The target is the bacterial P27 family phage terminase small subunit: MKNSEKTPKPPQNLSLSARKAWKTLILEYQIEDAAGLRLLGEFCHALDRAEEARAKIRDEGTTFKDRFGQLRENPSVAVERGSVQTMLACLKSLNLDLEPLQPRPGRPPGK

The starting design is an antibody Fv, numbered sequentially along each chain: VH: QVQLVQSGAEVKKPGASVKVSCKASGYDFRGEDSNWMRQAPGQGLEWMGWIIPILQAATYADKFQGRVTFTLDTSISTAYMELSRLRSDDTAVYYCARGDELDPLIHNRLDIWGQGTLVTVSS VL: DVVMTQSPLSLPVTLGQPASISCRSSQSSLHSNRNNRLHWYLQKPGQSPQLLIYLVSNRASGVPDRFSGSGSGTDFTLKISRVEAEDVGVYYCMQKIRGRITFGQGTKLEIK

Here is the predicted structure of the unmutated complex.
């Protein structure tokens, strides 16, 4: 079995799971051009931001009470939503047949 | 050892939904992809899609797009497949199978399969 | 839109004789130059499918050496050098291309 493991190096400062995602997508979809690799890097950073936001939401909840006792949305909810939208945009621009999980909690179809 | 155990058989009416679970044991569920297949009585295997935990993403086969949703509960090492707006021709045995991440070149060789879940759709 | 075509679909074989199953992919080997993710499965009566051969020619753990796989591009073959009673079942080829999996129609091997 001839094995060619040379894959383009991932961007700096990705988590271990995002580096694994980088390698997986390159090997599965054979992404080799500079524009494609740039988009993949954006996807991987957005994946890390989404995971960080999810961890904060798990610890803090989706809402909190402000100093006036009023219920407010946790800012991490917006970060997660924006990060997932970035992931979707990258996957579409890469022409990949993938749909990000949980991009749609409470989002109306077509909006 | 390493195994996938699926939820039990279901009988559904047309128009309903079904959710099949697939519980993993004996390996790191978070590091492995999950694939869903089905097999109608007397017919061949049909791939429904896969869910890719490290990408937080899924691919659905065109035939099932818009009707099938995959989810994960990593806290209990369980994958779920939900199929909506059931029809009689959705009667089949549904299988989950894991991918294999030991070598990226052999990814998704489907080395371990669940026992299958019979879903019967009848009025 | 990959189509995997197996031949034959029904394969009656005398015990101890060789058997051969072909699998043809409708999509060219553009991606096979990097890897040929073509696998073979056996589904014994009343059981889940089990992996038999992976990456064209590698036997899965516990698979007897009478099973062999070969091929490249769009044409692949599974061979059984001497059929035994335990080999009865339906054989499927499977290919993965750009995140999508396609199975062949299946070949039912039975003892005549």
């Amino acid at each position: 079995m001839k094995n060619s493991e040379k894959t383009p190096k991932p961007p700096q400062n990705l988590s271990l799971s995002a580096r694994k995602a980088w390698k997986t997508l390159i090997l599965e979809y054979q992404i080799e051009d500079a524009a494609g690799l740039r988009l993949l890097g954006e996807f991987c950073h957005a994946l890390d931001r989404a995971e960080e936001a999810r961890a904060k939401i798990r610890d803090e909840g989706t809402t909190f009470k402000d100093r006036f006792g009023q219920l407010r949305e946790n800012p991490s909810v917006a970060v997660e939503r924006g990060s997932v939208q970035t992931m979707l945009a990258c996957l579409k621009s890469l022409n990949l047949d993938l749909e990000p999980l949980q991009p749609r909690p409470g989002r109306p179809p077509g909006k | 050892q390493v195994q996938l155990v699926q939820s039990g058989a279901e009988v559904k009416k047309p128009g309903a939904s079904v959710k099949v679970s697939c519980k993993a044991s004996g390996y790191d569920f978070r590091g492995e992809d999950s694939n869903w297949m089905r097999q109608a009585p007397g017919q061949g295997l049909e791939w429904m899609g896969w869910i890719i935990p490290i990408l937080q993403a899924a691919t659905y086969a065109d035939k099932f797009q818009g009707r099938v949703t995959f989810t994960l509960d990593t806290s209990i090492s369980t994958a779920y497949m939900e199929l909506s707006r059931l029809r009689s021709d959705d009667t089949a045995v549904y299988y989950c199978a894991r991918g294999d991440e030991l070598d990226p070149l052999i990814h998704n060789r489907l080395d371990i399969w669940g026992q299958g879940t019979l879903v019967t759709v009848s009025s | 839109d990959v189509v995997m075509t197996q031949s034959p679909l029904s394969l009656p074989v005398t015990l101890g004789q060789p058997a051969s199953i072909s699998c043809r992919s409708s999509q060219s080997s553009l991606h096979s130059n990097r890897n040929n993710r073509l696998h073979w499965y056996l589904q014994k009566p009343g059981q889940s499918p089990q992996l038999l051969i992976y990456l064209v020619s590698n036997r899965a753990s516990g698979v007897p050496d009478r099973f062999s796989g070969s091929g490249s591009g769009t044409d692949f073959t599974l061979k059984i050098s001497r059929v035994e009673a335990e080999d009865v079942g339906v054989y499927y080829c499977m290919q993965k291309i750009r995140g999508r999996i396609t199975f062949g129609q299946g070949t039912k091997l039975e003892i005549k």

The structures and binding effects described here, however plausible, are computed rather than measured.

The VL Arg34→Gly variant is predicted to bind the target more avidly than the starting design. The arginine, in CDR-L1, forms a salt bridge with target Glu32, whereas glycine makes no lasting contact. Nearby VL Ser32, however, now hydrogen-bonds to target Gln30 through both backbone and side chain, while VH Gln56 loses its bond to target Arg54. Removing the long side chain may let CDR-L1 settle more favorably against the target. This variant becomes the incumbent, the design on which further mutations are made and judged.

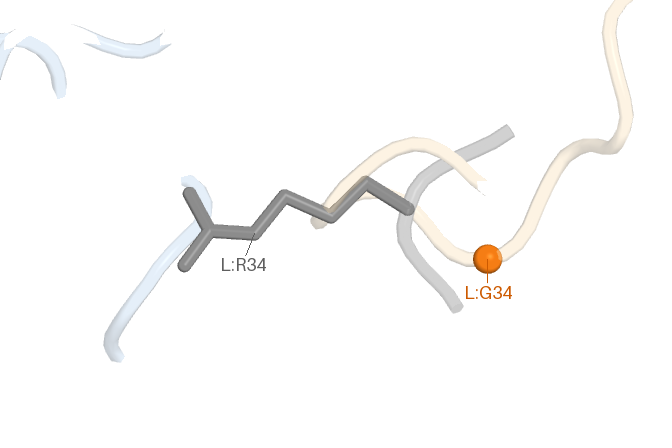
VL Arg34→Gly, with the old binder laid onto the new pose, the old side chain gray and the new one orange; target residues, blue in close-ups, are too distant to be drawn here. Each close-up shows one of several predicted models, with close polar atoms joined by dashes; the text counts only contacts that most of the models share.

As far as predicted binding goes, the pairing of VH Gln56→Glu with VL Arg37→Thr is neutral. In CDR-H2, the glutamate keeps the backbone hydrogen bond with target Leu101 but gives up packing against target Leu47. It gains a salt bridge with target Arg54 at the price of lying near the like charge of target Glu51. In CDR-L1, threonine loses the arginine's salt bridge with target Glu28, while elsewhere VH Arg30 gains one with target Glu51. Gains and losses appear to cancel, and the incumbent stays.

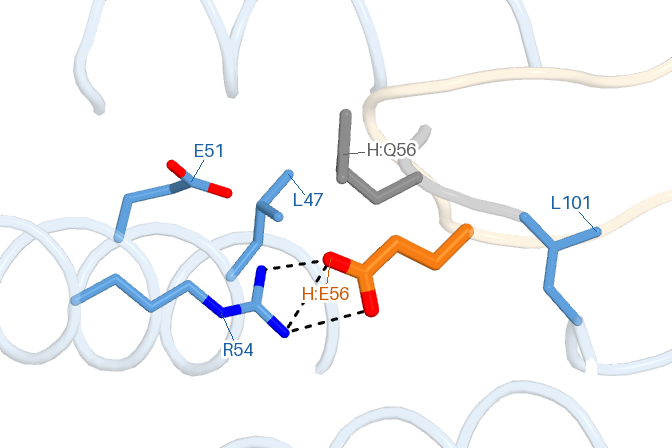
VH Gln56→Glu with target Leu47, Glu51, Arg54 and Leu101.

If the binder undergoes VH Leu55→Ile and VH Ala57→Ile, its complex with the target is expected to form less readily. Both CDR-H2 positions keep their partners, target Ala21 and Leu25 for the former and target Leu98 for the latter, and VH Ile57 also reaches target Phe43. Yet VH Thr59 and VL Arg98 lose hydrogen bonds to the target backbone at Asp97 and Asn95, respectively. Side chains branched close to the backbone may fit awkwardly here, although neither mutation can be blamed alone. Both are discarded.

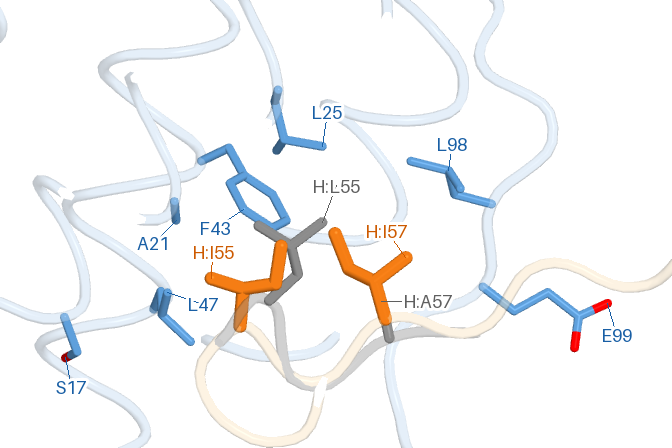
VH Leu55→Ile and VH Ala57→Ile among target residues including Ala21, Leu25, Phe43 and Leu98.

The VL His31→Ser variant is predicted to bind less avidly than the incumbent. This CDR-L1 histidine hydrogen-bonds to the backbone of target Leu27 and rests against target Gln30, which the smaller serine only grazes. Neighboring VL Ser32 also loses its bonds to target Gln30, suggesting that the ring helps position the loop. Histidine is retained.

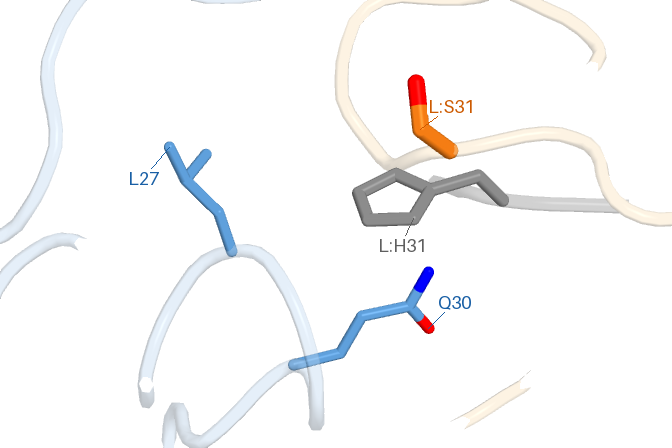
VL His31→Ser with target Leu27 and Gln30.

For modelled binding, VH Ala58→Asp is neutral. The hydrogen bond between this CDR-H2 residue and target Glu99 runs from backbone to backbone and survives the change of side chain. Aspartate adds packing against target Leu101, but framework residues VH Tyr60 and Gln65 lose their contacts with target Glu99. The exchange seems even, and the mutation is not adopted.

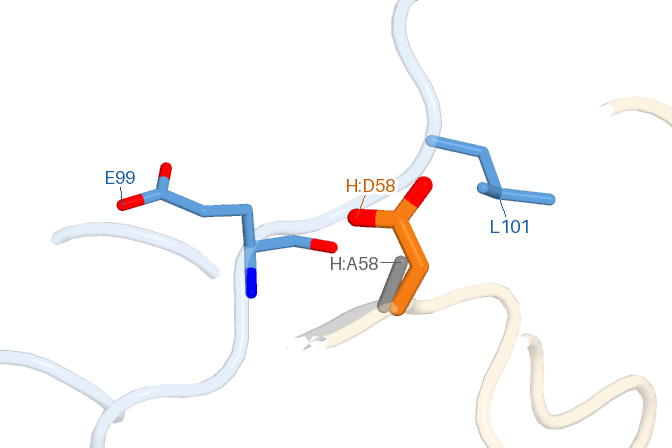
VH Ala58→Asp with target Glu99 and Leu101.

With VL Lys96→Ala, the complex is expected to form less readily. The CDR-L3 lysine lies against target Glu28 and pairs with its negative charge, and alanine does neither. VL Ser32 also loses its bonds to target Gln30, and VL Arg98 its packing against target Tyr29. The lysine may therefore anchor VL along this stretch of the target, and it stays.

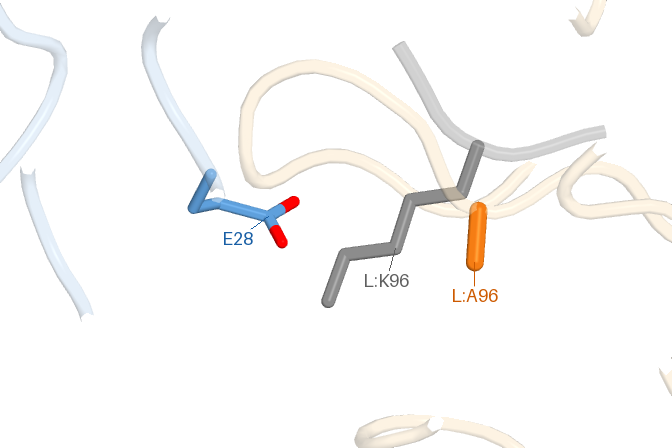
VL Lys96→Ala with target Glu28.

The VL Gly99→Arg variant is predicted to bind far less avidly than the incumbent. The glycine, in CDR-L3, hydrogen-bonds through its backbone to target Glu28. The variant cannot be placed reliably on the target, so its contacts offer no explanation. Conceivably, a long cationic side chain is hard to accommodate between VL Arg98 and Arg100. The mutation is dropped.

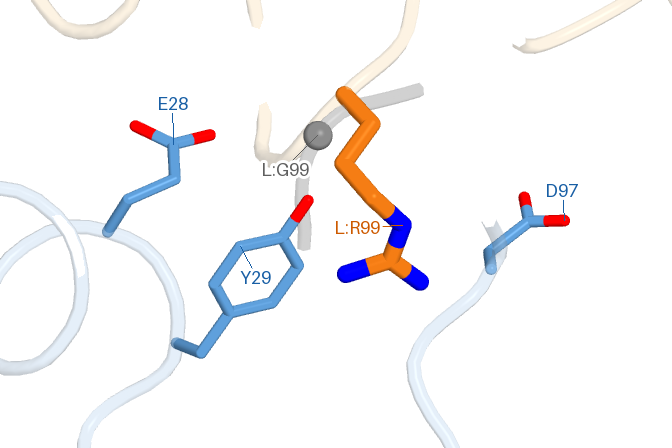
VL Gly99→Arg with target Glu28, Tyr29 and Asp97.

In terms of computed binding, VL Arg98→Gly is detrimental. This CDR-L3 arginine lies against target Tyr29 and hydrogen-bonds to the backbone of target Tyr29 and Asn95. Glycine keeps only a glancing contact with the tyrosine. Lost packing, perhaps compounded by a more flexible loop, is a plausible cause, and the incumbent stands.

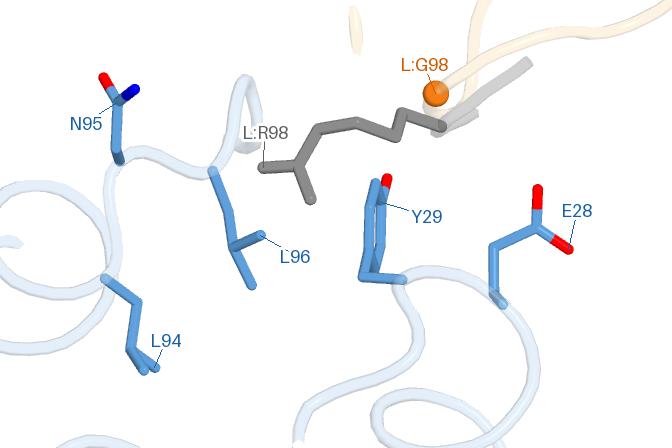
VL Arg98→Gly with target Glu28, Tyr29, Leu94, Asn95 and Leu96.

If the binder acquires VH Gln56→Val and VL Arg100→Asn, the complex is predicted to form less readily. Valine preserves the packing against target Leu47 and the backbone bond with target Leu101, and it now packs against that leucine too. In CDR-L3, asparagine forfeits the salt bridge with target Asp97 and forms nothing stable in its place. That loss is the likelier cause, though no variant isolates it. Neither mutation is kept.

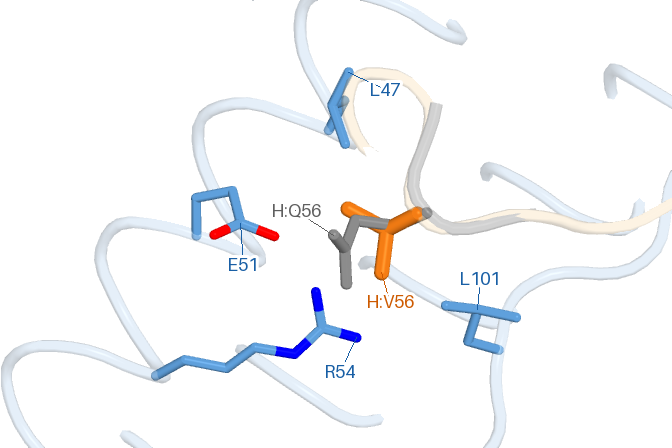
VH Gln56→Val with target Leu47, Glu51, Arg54 and Leu101.

The VL Lys96→Tyr variant is expected to bind less avidly than the incumbent. Tyrosine still lies against target Glu28, but offers a hydrogen bond in place of the salt bridge. VH Trp50 loses contact with the same glutamate, and the hold of VL His31 and Ser32 on target Gln30 loosens. Taken with the alanine result, this suggests that reaching target Glu28 is not enough and that the positive charge matters. Lysine again remains.

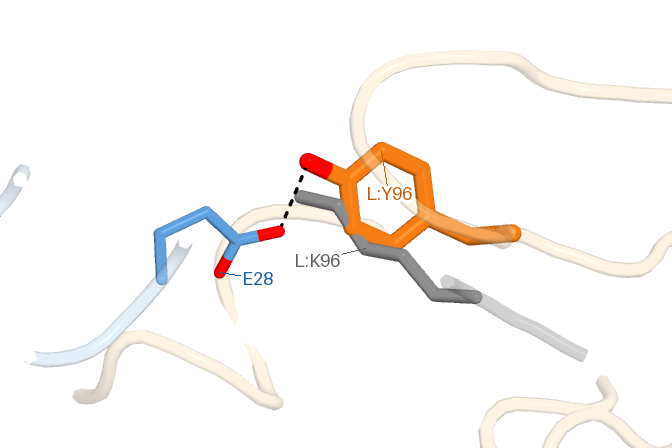
VL Lys96→Tyr with target Glu28.

As far as predicted binding goes, combining VL His31→Ser with VL Ser32→Thr is detrimental. The histidine's bond to the backbone of target Leu27 disappears again, and threonine trades the original serine's hydrogen bonds for packing against target Gln30 and Glu32. New hydrogen bonds, from the VL Leu30 backbone to target Gln30 and from VL Arg37 to the target Glu28 backbone, apparently fail to compensate. Since removing the histidine is unfavorable by itself, the threonine's own effect is unresolved. The pair is set aside.

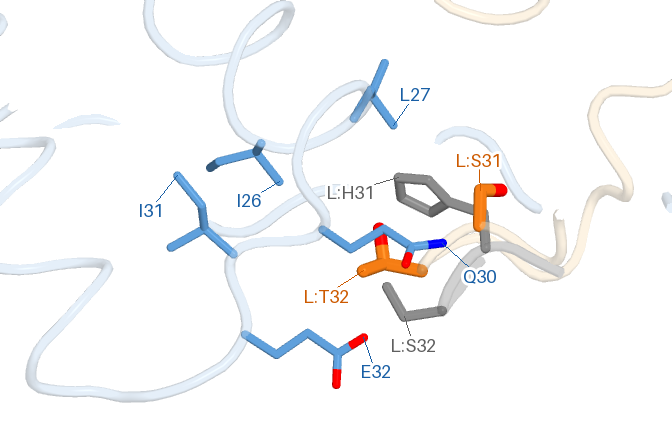
VL His31→Ser and VL Ser32→Thr, with the old binder laid onto the new pose, beside target Ile26, Leu27, Gln30, Ile31 and Glu32.

After VL Gly99→Asn, the complex is expected to form about as readily as before. The backbone bond to target Glu28 gives way to packing and hydrogen bonding with target Tyr29, plus bonds to the backbone of target Leu96 and Asp97. Meanwhile, VL His31 shifts its bond from the backbone of target Leu27 to that of Glu28, VH Trp50 leaves target Glu28, and VL Ser32 loses its backbone bond to target Gln30. The position can thus accept a side chain, but losses elsewhere seem to offset the benefit, and glycine stays.

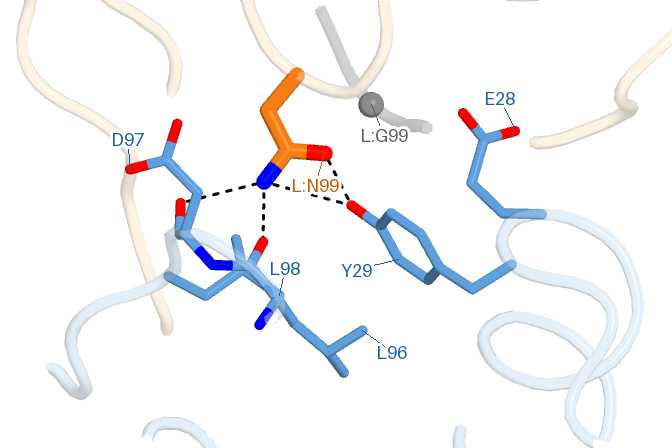
VL Gly99→Asn with target Glu28, Tyr29, Leu96, Asp97 and Leu98.

The VH Ala57→Lys variant is predicted to bind far less avidly than the incumbent. Alanine sits against target Leu98, whereas lysine yields no dependable model of the complex. One reasonable inference is that this hydrophobic part of the target tolerates a charged group poorly, since burying one strips it of water. The incumbent is unchanged.

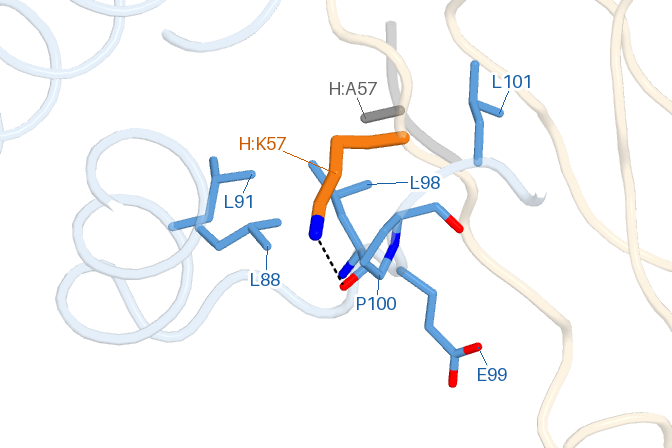
VH Ala57→Lys among target residues including Leu88, Leu91, Leu98 and Glu99.

For modelled binding, VH Leu105→Glu together with VL Ser32→Phe is beneficial. Phenylalanine gives up the serine's side-chain hydrogen bond but keeps the backbone bond to target Gln30, and it spreads across target Ile26, Gln30 and Glu32. In CDR-H3, the leucine has no persistent partner and the glutamate merely brushes target Lys2. Elsewhere, VH Ile54 gains contact with target Ser17, and VH Gln56 with target Glu51 and Arg54. The broad aromatic contact is the more evident explanation, but the mutations are not tested separately. Both pass into the new incumbent.

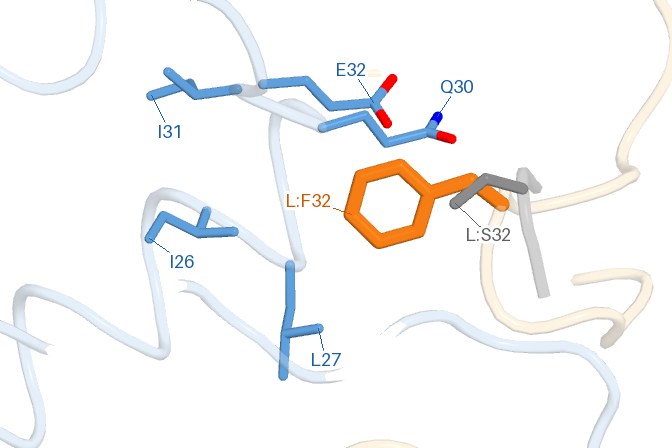
VL Ser32→Phe with target Ile26, Leu27, Gln30, Ile31 and Glu32.

If this binder undergoes VH Ala57→Met, the complex is predicted to form more readily. Where alanine meets only target Leu98, methionine also reaches target Phe43, Leu91 and Glu99. The surrounding packing shifts, with VH Ile52, Leu55 and Leu72 gaining contact with target Leu98, Phe43 and Leu101, respectively, while VH Ile54, Leu55 and Gln56 release target Ser17, Ala21 and Leu47. Methionine probably suits this hydrophobic patch because it is long and flexible, with neither lysine's charge nor isoleucine's branching. The variant becomes the incumbent.

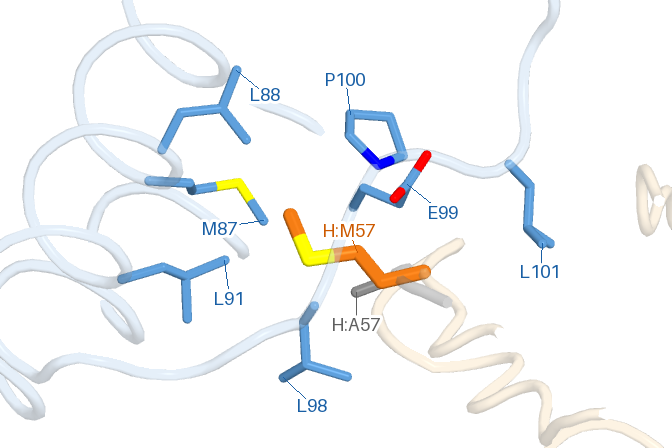
VH Ala57→Met among target residues including Met87, Leu88, Leu91, Leu98 and Glu99.

The VL Arg98→Lys variant is expected to bind about as well as the incumbent. Lysine loses the hydrogen bonds to the backbone of target Tyr29 and Asn95 but still lies against the tyrosine. Set beside the glycine result, this suggests that packing by a long side chain matters more than those bonds, although the shared positive charge may also contribute. Arginine is retained.

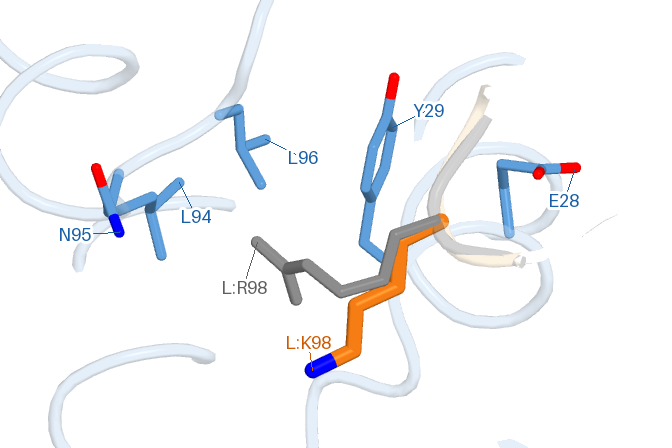
VL Arg98→Lys with target Glu28, Tyr29, Leu94, Asn95 and Leu96.

The best design overall carries VH Ala57→Met, VH Leu105→Glu, VL Ser32→Phe and VL Arg34→Gly. It is predicted to bind far better than the starting design, and its interface is modelled with confidence.

Its sequence is: VH: QVQLVQSGAEVKKPGASVKVSCKASGYDFRGEDSNWMRQAPGQGLEWMGWIIPILQMATYADKFQGRVTFTLDTSISTAYMELSRLRSDDTAVYYCARGDELDPEIHNRLDIWGQGTLVTVSS VL: DVVMTQSPLSLPVTLGQPASISCRSSQSSLHFNGNNRLHWYLQKPGQSPQLLIYLVSNRASGVPDRFSGSGSGTDFTLKISRVEAEDVGVYYCMQKIRGRITFGQGTKLEIK

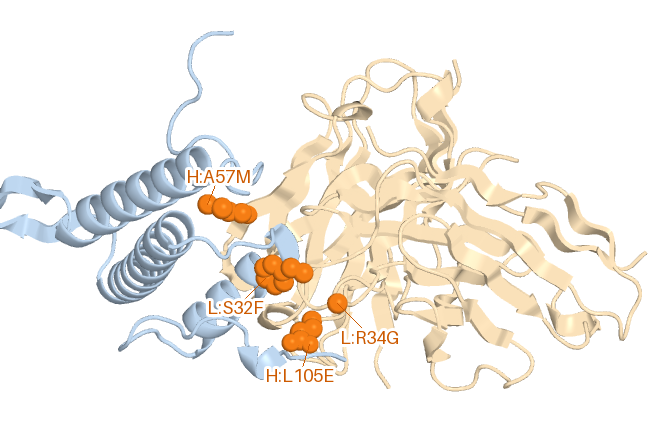
The whole final complex, with the target pale blue, the binder pale orange and the side chains that differ from the start shown as orange spheres.

The predictions favor a binder that engages two regions of this target. In the first, CDR-H2 lays nonpolar side chains against target Leu25, Phe43, Leu91, Leu98 and Leu101, and a flexible, uncharged methionine is the best residue tried at VH position 57. On either side, VH positions 56 and 58 pair their backbones with target Leu101 and Glu99, bonds that survive the substitutions tried there.

In the second, VL follows the target from Ile26 to Glu32. Here the predictions favor lysine at VL position 96 for target Glu28, histidine at VL position 31 for target Leu27 and Gln30, and arginine or lysine at VL position 98 for target Tyr29. They also favor glycine over arginine at VL position 34. Paired mutations give more tentative support to phenylalanine at VL position 32, adopted alongside VH Glu105, and to keeping VL Arg100 opposite target Asp97.

The models argue most strongly against lysine at VH position 57 and arginine at VL position 99, where glycine or asparagine serves. They also disfavor small side chains at VL positions 31, 96 and 98. Throughout, a new contact is no guarantee of better predicted binding, and it must be weighed against what the mutation disturbs in neighboring loops.